The target was a response regulator from Albibacillus kandeliae.

Target sequence: MQIQRGTEFGEQLYLMRVLHVDDDEFIGELVRMSLVELGGFEVLQCTDGQSAISAVETFRPQVLLLDFNMPGMTGAEVLSAIREKAEFQDTPALFLTAICSDKLTEELAGLKVSKVITKPVDFIKLPEMVKEACKTRS

Starting minibinder sequence: SEEEREERRRRRRERIKQAIANLEQFIQFARIKVEAEDDPEKREEMKRSYLKKFVKYASKFGGDPEAFEDVLLEFLEVIMQ

Computed backbone of the complex, before any changes:
């Protein structure tokens, strides 16, 4: 049996790909460390919405992790743009937000969102939350 | 104007509060990672790397260094000692 990079011997033979979009580089780094080192995910970190939209067809994420409040393009706008592409219409999406308000909840209600996580992020539990979102896709 | 200055100060205080909360979660993550590393040399390298990340992040808020004093002491007690 051959062991591939990013998999444990005999138990896991693949990496799930996460596209993370957040303009805060520190949060991005910690999310990446959590998902890669504890969760065994492959992660692409983008600091703005346009970069994420441009990368999606090449990276082909299996789950999206989006900050809502970003300069220029909100996470909701990024999700809508990615889902215009047929391949990604059903890709699970989780949002990270510093504030969970009624307005934020209403803006996301018209979007199919797997979970909204309030910052500060529990970096120990984050990999489990992402794995759960992947499992609940129909 | 004074209204604009007060709003900027309020936003700064909120960002600092969130940064401290993020650092507290980082400490819990860092503790788990450090405790799981069996190689003493890699463990010490890991501690130093996490300290650098902590300091780099906190330095973005250098206009209020007292705000980070307690969380830095927690990092030193939990991670470095």
């Amino acid at each position: 049996m051959q062991i591939q990079r990013g998999t444990e011997f005999g138990e896991q033979l693949y990496l799930m790909r996460v596209l993370h979009v957040d303009d805060d580089e520190f949060i991005g780094e910690l999310v990446r460390m959590s998902l890669v080192e504890l969760g065994g995910f492959e992660v692409l970190q983008c600091t703005d919405g346009q970069s994420a939209i441009s990368a999606v067809e090449t990276f082909r994420p299996q789950v999206l992790l989006l900050d809502f409040n970003m300069p220029g393009m909100t996470g909701a706008e990024v999700l809508s743009a990615i889902r215009e592409k047929a391949e990604f219409q059903d890709t699970p999406a989780l949002f990270l937000t510093a504030i969970c308000s009624d307005k934020l909840t209403e803006e996301l209600a018209g979007l199919k969102v797997s979970k909204v996580i309030t910052k500060p992020v529990d970096f120990i539990k984050l990999p489990e939350m992402v794995k759960e979102a992947c499992k609940t896709r129909s | 104007s004074e209204e604009e200055r007060e709003e900027r100060r309020r936003r700064r205080r909120e960002r600092i509060k969130q940064a401290i909360a993020n650092l507290e979660q980082f400490i819990q993550f860092a503790r788990i990672k450090v405790e799981a590393e069996d190689d003493p040399e890699k463990r010490e390298e890991m501690k130093r790397s996490y300290l650098k990340k902590f300091v780099k992040y906190a330095s973005k808020f250098g206009g209020d260094p007292e705000a980070f004093e307690d969380v830095l002491l927690e990092f030193l007690e939990v991670i470095m000692q």

All structures and all effects of sequence changes described here were computed predictions, with nothing measured.

Swapped into the starting design, K53H impaired predicted binding. On the binder's second helix, K53 had lain against target E29 and M33 and formed a salt bridge with E29. H53 still touched both residues but offered E29 a hydrogen bond instead. Histidine is shorter and mostly uncharged, so losing the charge pairing was the likely cost. K53 stayed.

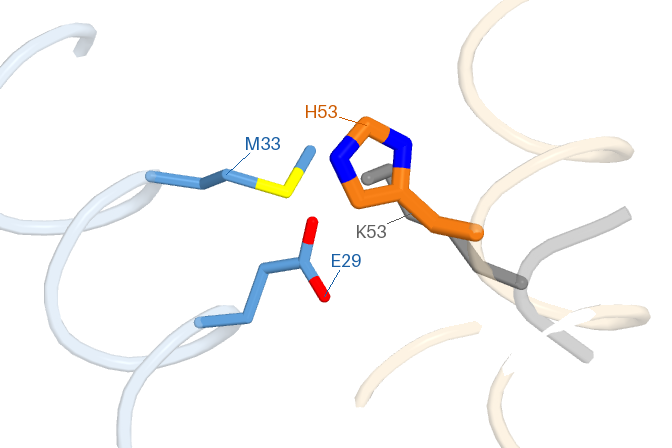
K53H beside target E29 and M33, with the old side chain in gray, the new one in orange and target residues in blue. Throughout, dashed lines are the polar contacts of just the one model drawn; the text follows the consensus of the predictions, so the two can differ.

The Q25F variant was a better predicted binder than the starting design. On the binder's first helix, Q25 had rested against target P120, V121 and F123, whereas F25 lay along D122, F123 and I124 of the same loop. An aromatic ring probably suited this largely hydrophobic stretch better than a polar amide. Nearby, binder Q18 reached target P120, binder F26 reached target M33, and binder N22 moved from target I27 to L30, while binder I32 lost its contact with I124. Q25F was carried forward.

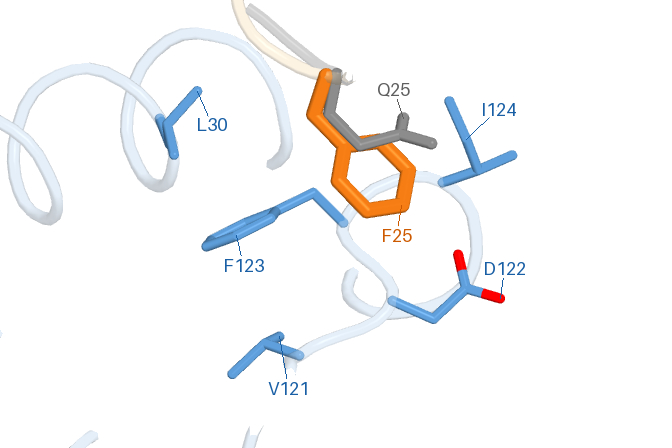
Q25F near target L30, V121, D122, F123 and I124, with the old binder laid onto the new pose.

I'd call F29L a winner for predicted binding. One turn farther along the first helix, F29 had contacted target M33, S34, F123 and I124. L29 kept M33 and I124, gave up the others and touched L38. Binder F25 also gained target V121 and binder N22 gained target F26, although the salt bridge from binder K60 to target D24 disappeared. The smaller hydrophobic side chain may have let its neighbors settle more closely against the target. F29L was kept.

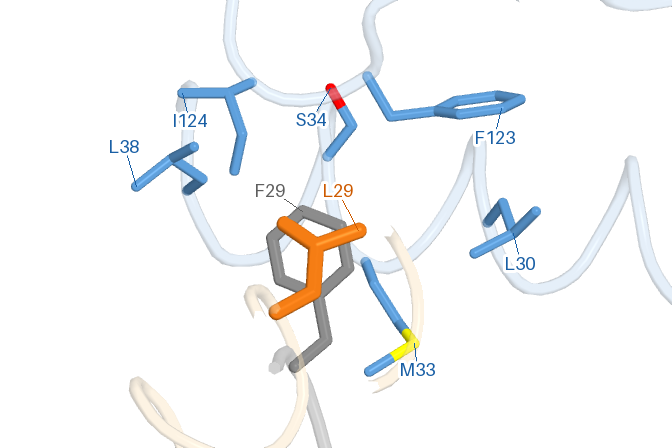
F29L among target L30, M33, S34, L38, F123 and I124.

Introduced into the best design so far, F25I severely weakened predicted binding. F25 had spanned the target loop from V121 to I124, but I25 touched only F123 and, outside the loop, L30. Binder A21 lost target P120, and binder L29 lost I124. Hydrophobicity alone was evidently insufficient here, and the branched isoleucine probably lacked the reach and flat face of the ring. F25 stayed.

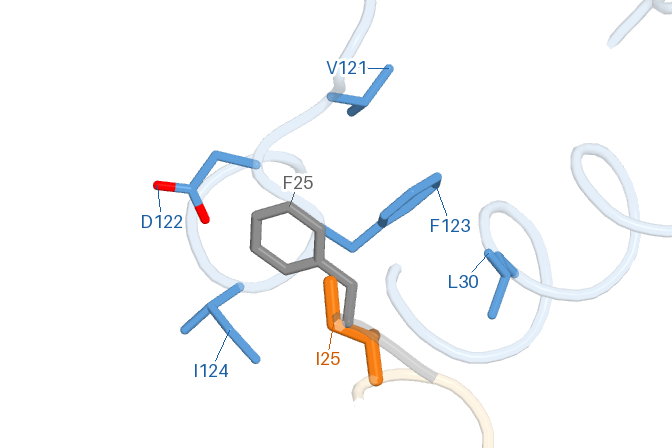
F25I near target L30, V121, D122, F123 and I124.

The variant combining Q18L and Y57E was predicted to bind better than the best design so far. Binder Q18 had only grazed target K119, whereas L18 sat against K119 and P120, plausibly because leucine suits the proline ring and the hydrocarbon stem of lysine. On the second helix, E57 preserved the tyrosine's contact with target F26, though it brought a negative charge near target D24. The salt bridge between binder K33 and target E37 was lost. Neither substitution could be credited alone, and both were carried forward.

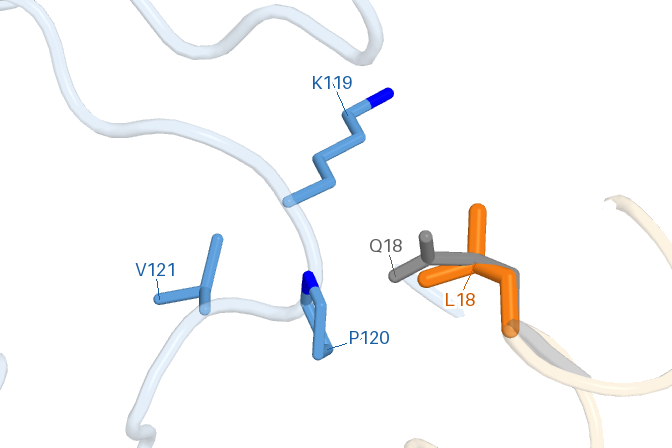
Q18L beside target K119, P120 and V121.

I'd count E57D as a loss for predicted binding. Binder D57 still touched target F26, the close approach of like charges at target D24 was gone, and binder K60 regained its salt bridge with D24. These changes looked favorable, so the contacts did not explain the result. Aspartate's weaker tendency to form helices was one possible cause. E57 stayed.

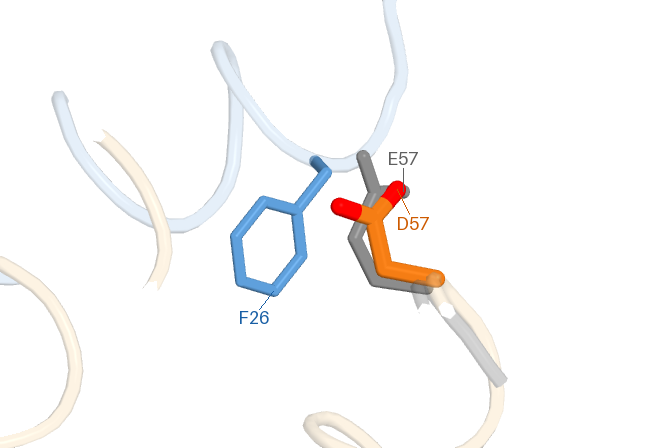
E57D next to target F26.

Placed in the best design so far, F26Y sharply reduced predicted binding. Binder F26, on the first helix, had nestled against target F26, L30 and M33. Y26 kept the first two, left M33 and hydrogen-bonded to target E29. The pose shifted: binder L18 moved off target K119 and gained V121 and D122, binder A19 replaced A21 against P120, and binder N22 lost target F26. The added hydroxyl seemed to pull the ring from its hydrophobic seat, at a cost the hydrogen bond did not repay. The binder retained F26.

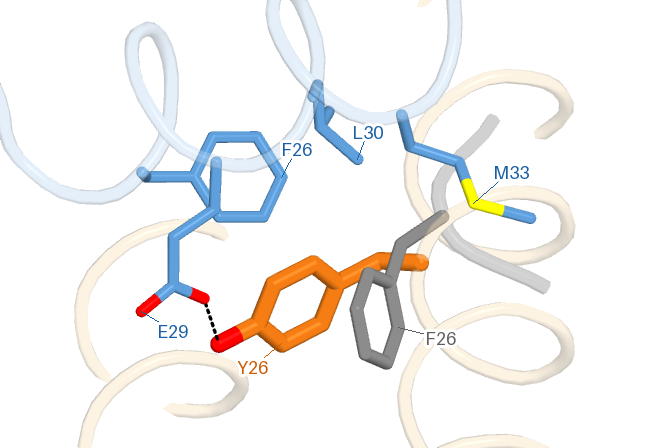
Binder F26Y among target F26, E29, L30 and M33.

The E3L variant was about as good a predicted binder as the best design so far. Near the binder's N-terminus, neither glutamate nor leucine made a lasting contact with the target, so the added hydrophobic surface had nothing there to engage. The substitution was not kept.

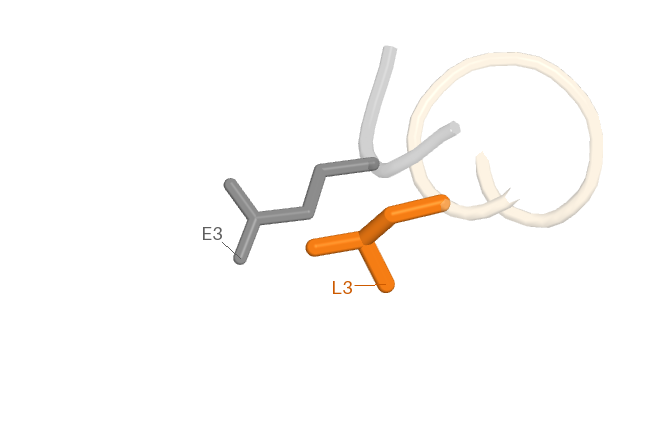
E3L with the old binder laid onto the new pose and no target residue close enough to draw.

I'd call N22S a heavy loser for predicted binding. On the first helix, N22 had fitted against target F26 and L30. S22 made no consistent contact, and the binder adopted a different pose. Although polar, asparagine apparently filled a space beside these hydrophobic residues that serine was too small to occupy. N22 stayed.

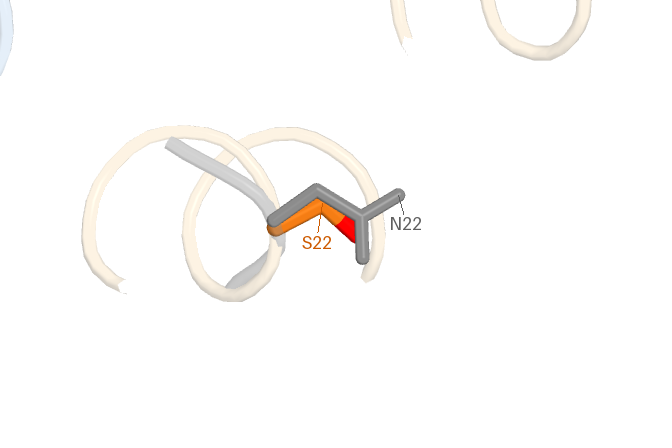
N22S with the old binder laid onto the new pose and no target residue near enough to be shown.

Swapped into the best design so far, E57I greatly impaired predicted binding. Binder I57 maintained the contact with target F26 and removed the negative charge near target D24, and binder K53 no longer sat close to the like-charged target R32. None of this accounted for the drop. Together with E57D, it hinted that this position preferred a longer side chain unbranched near the backbone. E57 was retained.

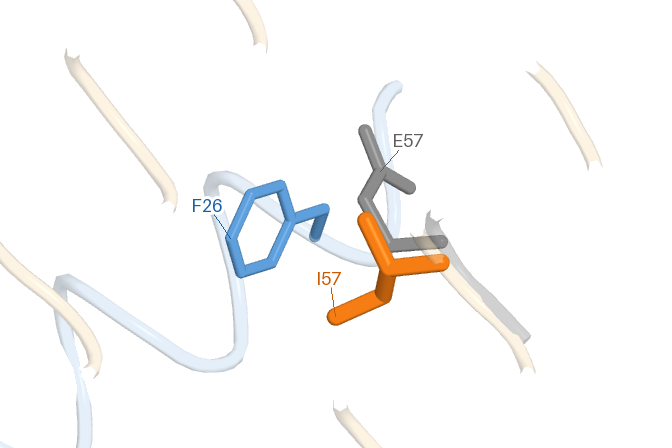
E57I next to target F26.

The L29F variant, which restored the starting residue, was a worse predicted binder than the best design so far. Binder L29 had by now been touching target M33 and I124, and F29 added S34, L38 and F123. Binder K33 recovered its salt bridge with target E37 and binder K53 moved away from target R32, but binder Q28 lost I124. Broader contact thus did not mean a better design. In line with the earlier F29L result, the ring may have been too bulky for a close fit. L29 stayed.

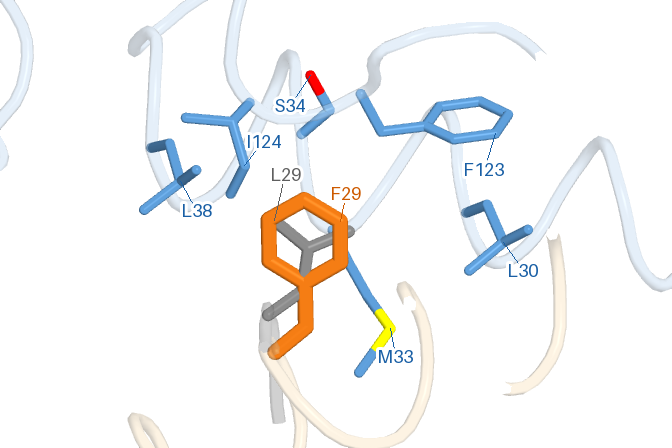
L29F among target L30, M33, S34, L38, F123 and I124.

I'd call K56H neutral for predicted binding. On the second helix, K56 had formed a salt bridge with target E25, which H56 merely brushed. This charge pair apparently contributed little, unlike the one disturbed by the same substitution at binder position 53. K56 was left in place.

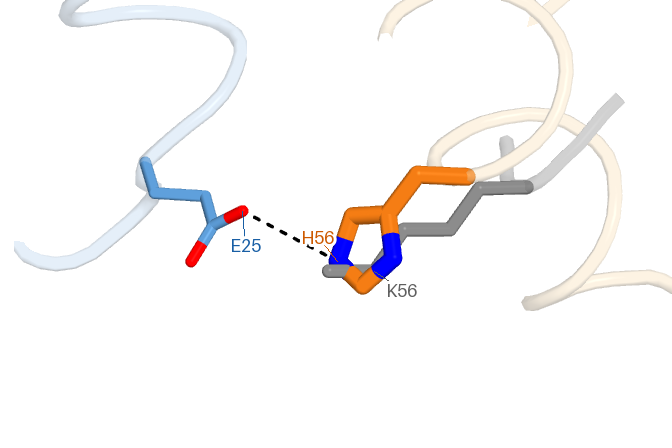
K56H beside target E25.

Made together in the best design so far, Q28A and K33F left predicted binding about the same. On the first helix, Q28 had leaned on target I124, which A28 scarcely reached. Binder K33 had touched target E37, and F33 extended that contact to target M33 and L38. A small loss and a small gain might have canceled, or neither might have mattered. Neither substitution was kept.

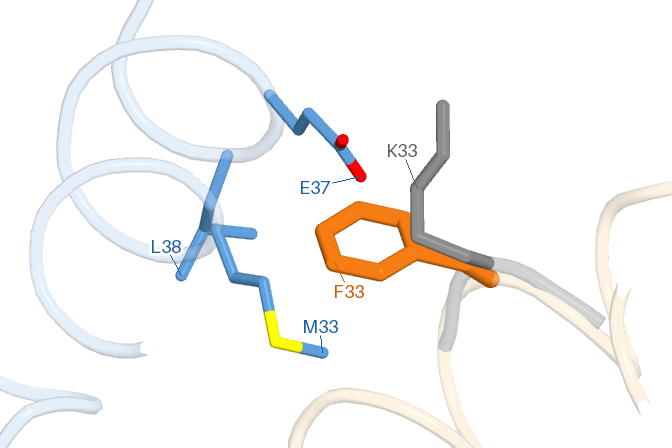
K33F against target M33, E37 and L38.

The variant with I32R and K33F was predicted to bind about as well as the best design so far. Binder I32 had only skimmed target L38 and I124, whereas R32 lay against I124. Binder F33 again covered target M33, E37 and L38. With no benefit in either pairing, the extra aromatic contact seemed to be worth little at this end of the first helix. Both substitutions were dropped.

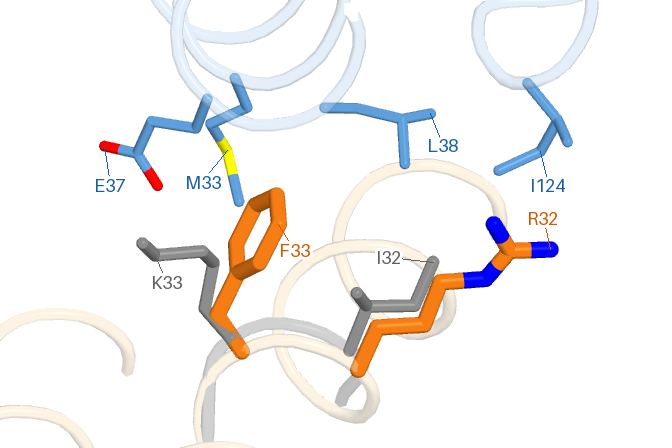
K33F and I32R near target M33, E37, L38 and I124.

I'd rate L18D with F25T a major loss for predicted binding. Binder D18 gave up the leucine's contacts with target K119 and P120, and T25 retained only F123 from the stretch between target V121 and I124. Binder A21 also lost P120, although binder K33 regained its salt bridge with target E37. Smaller, polar side chains probably loosened the hold on the target loop. Their shares could not be separated, but F25I had already shown that replacing the ring could be costly by itself. L18 and F25 stayed.

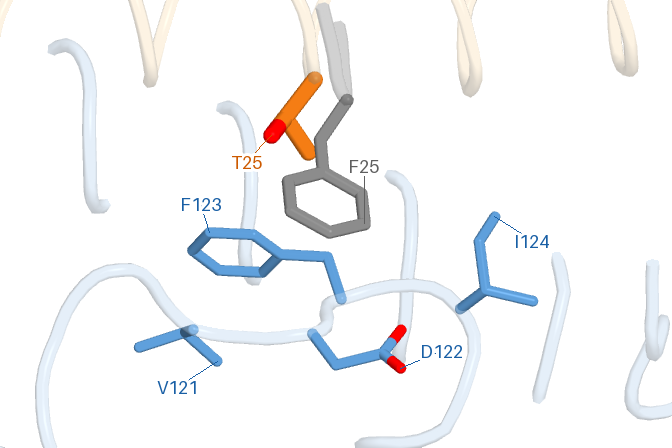
F25T beside target V121, D122, F123 and I124.

Introduced into the best design so far, L18I did not appreciably alter predicted binding. Binder I18 kept the contact with target P120 and lost the one with K119. This suggested that the K119 contact was dispensable and that either hydrophobic shape could serve beside the proline. L18 was retained.

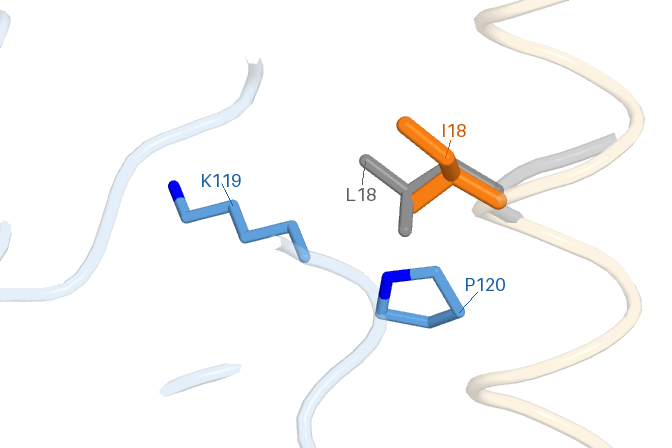
L18I beside target K119 and P120.

The L29K variant was a far worse predicted binder than the best design so far. Binder L29 had sat against target M33 and I124. With lysine there, the complex could not be modelled reliably, so no new contacts could be assigned. A charged group was probably hard to accommodate among these hydrophobic side chains. L29 stayed.

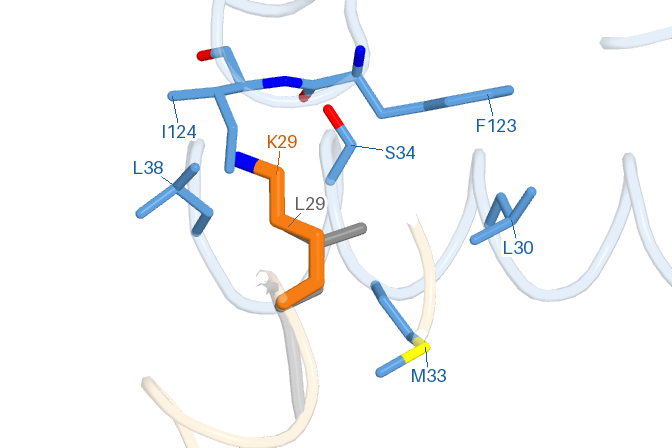
L29K near target L30, M33, S34, L38, F123 and I124, with the variant laid onto the earlier design's pose.

I'd consider E4T neutral for predicted binding. Like its neighbor at position 3, binder residue 4 made no persistent contact with the target before or after the substitution, which probably explained the lack of effect. E4 was left in place.

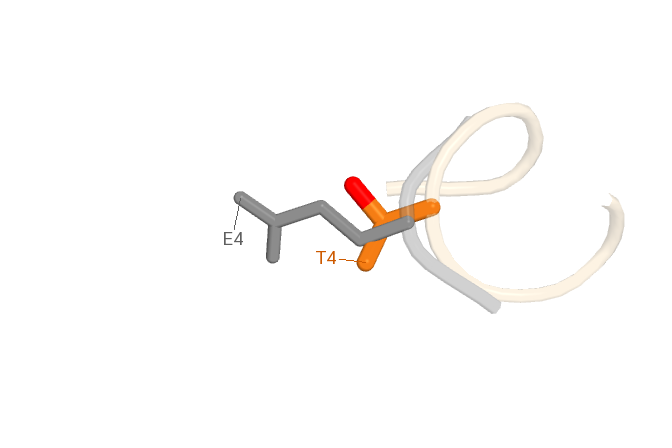
E4T, with no target residue close enough to draw.

Swapped together into the best design so far, F26I and K56N strongly impaired predicted binding. Binder F26 had contacted target F26, L30 and M33, and binder K56 had paired with target E25. The variant yielded no trustworthy pose. Because K56H had given up that salt bridge harmlessly, loss of the aromatic ring was the likelier cause, though neither substitution was tested alone. Neither was kept.

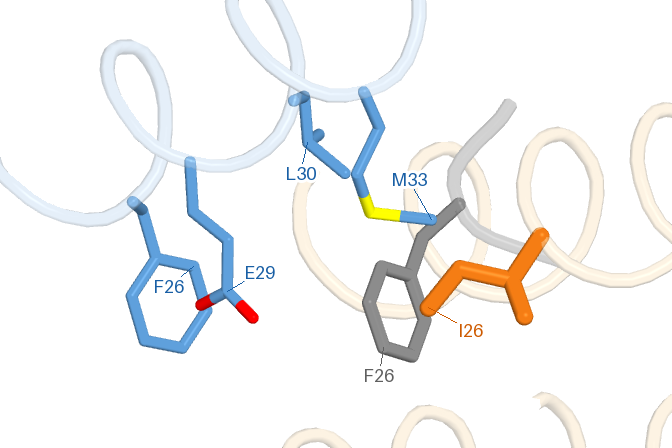
Binder F26I near target F26, E29, L30 and M33.

The best design overall carried Q18L, Q25F, F29L and Y57E. It was predicted to bind far better than the starting design, and its interface was modelled with confidence.

Final sequence: SEEEREERRRRRRERIKLAIANLEFFIQLARIKVEAEDDPEKREEMKRSYLKKFVKEASKFGGDPEAFEDVLLEFLEVIMQ

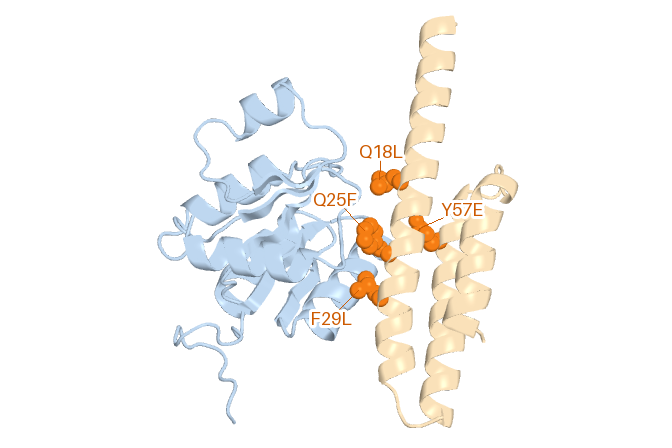
The final complex, with the target in pale blue, the binder in pale orange and the side chains that differ from the start as orange spheres.

The predictions favored a binder whose first helix fitted closely against two neighboring target surfaces: the helical face bearing F26, L30 and M33, and the loop from K119 to I124. Against the loop, they favored phenylalanine at binder position 25, with leucine or isoleucine at 18 beside target P120. Against the helical face, they favored asparagine at binder position 22 and phenylalanine at 26. Binder position 29, which touched both surfaces, did best with the medium-sized, hydrophobic leucine.

On the binder's second helix, the predictions favored lysine at 53, paired with target E29. They also preferred glutamate at 57, beside target F26, over aspartate or isoleucine, for reasons the contacts left unclear. Binder positions 3, 4, 28, 32, 33 and 56 tolerated the substitutions tried without benefiting from them.

The changes to avoid, according to the predictions, were shrinking binder residue 22 or 25, adding a hydroxyl to the ring at 26 or removing that ring, placing a charge or an aromatic ring at 29, and giving up the salt bridge at 53. Extra contacts or relief of a nearby like charge did not by themselves improve predicted binding, which seemed to depend most on side chains of the right size and shape along the first helix.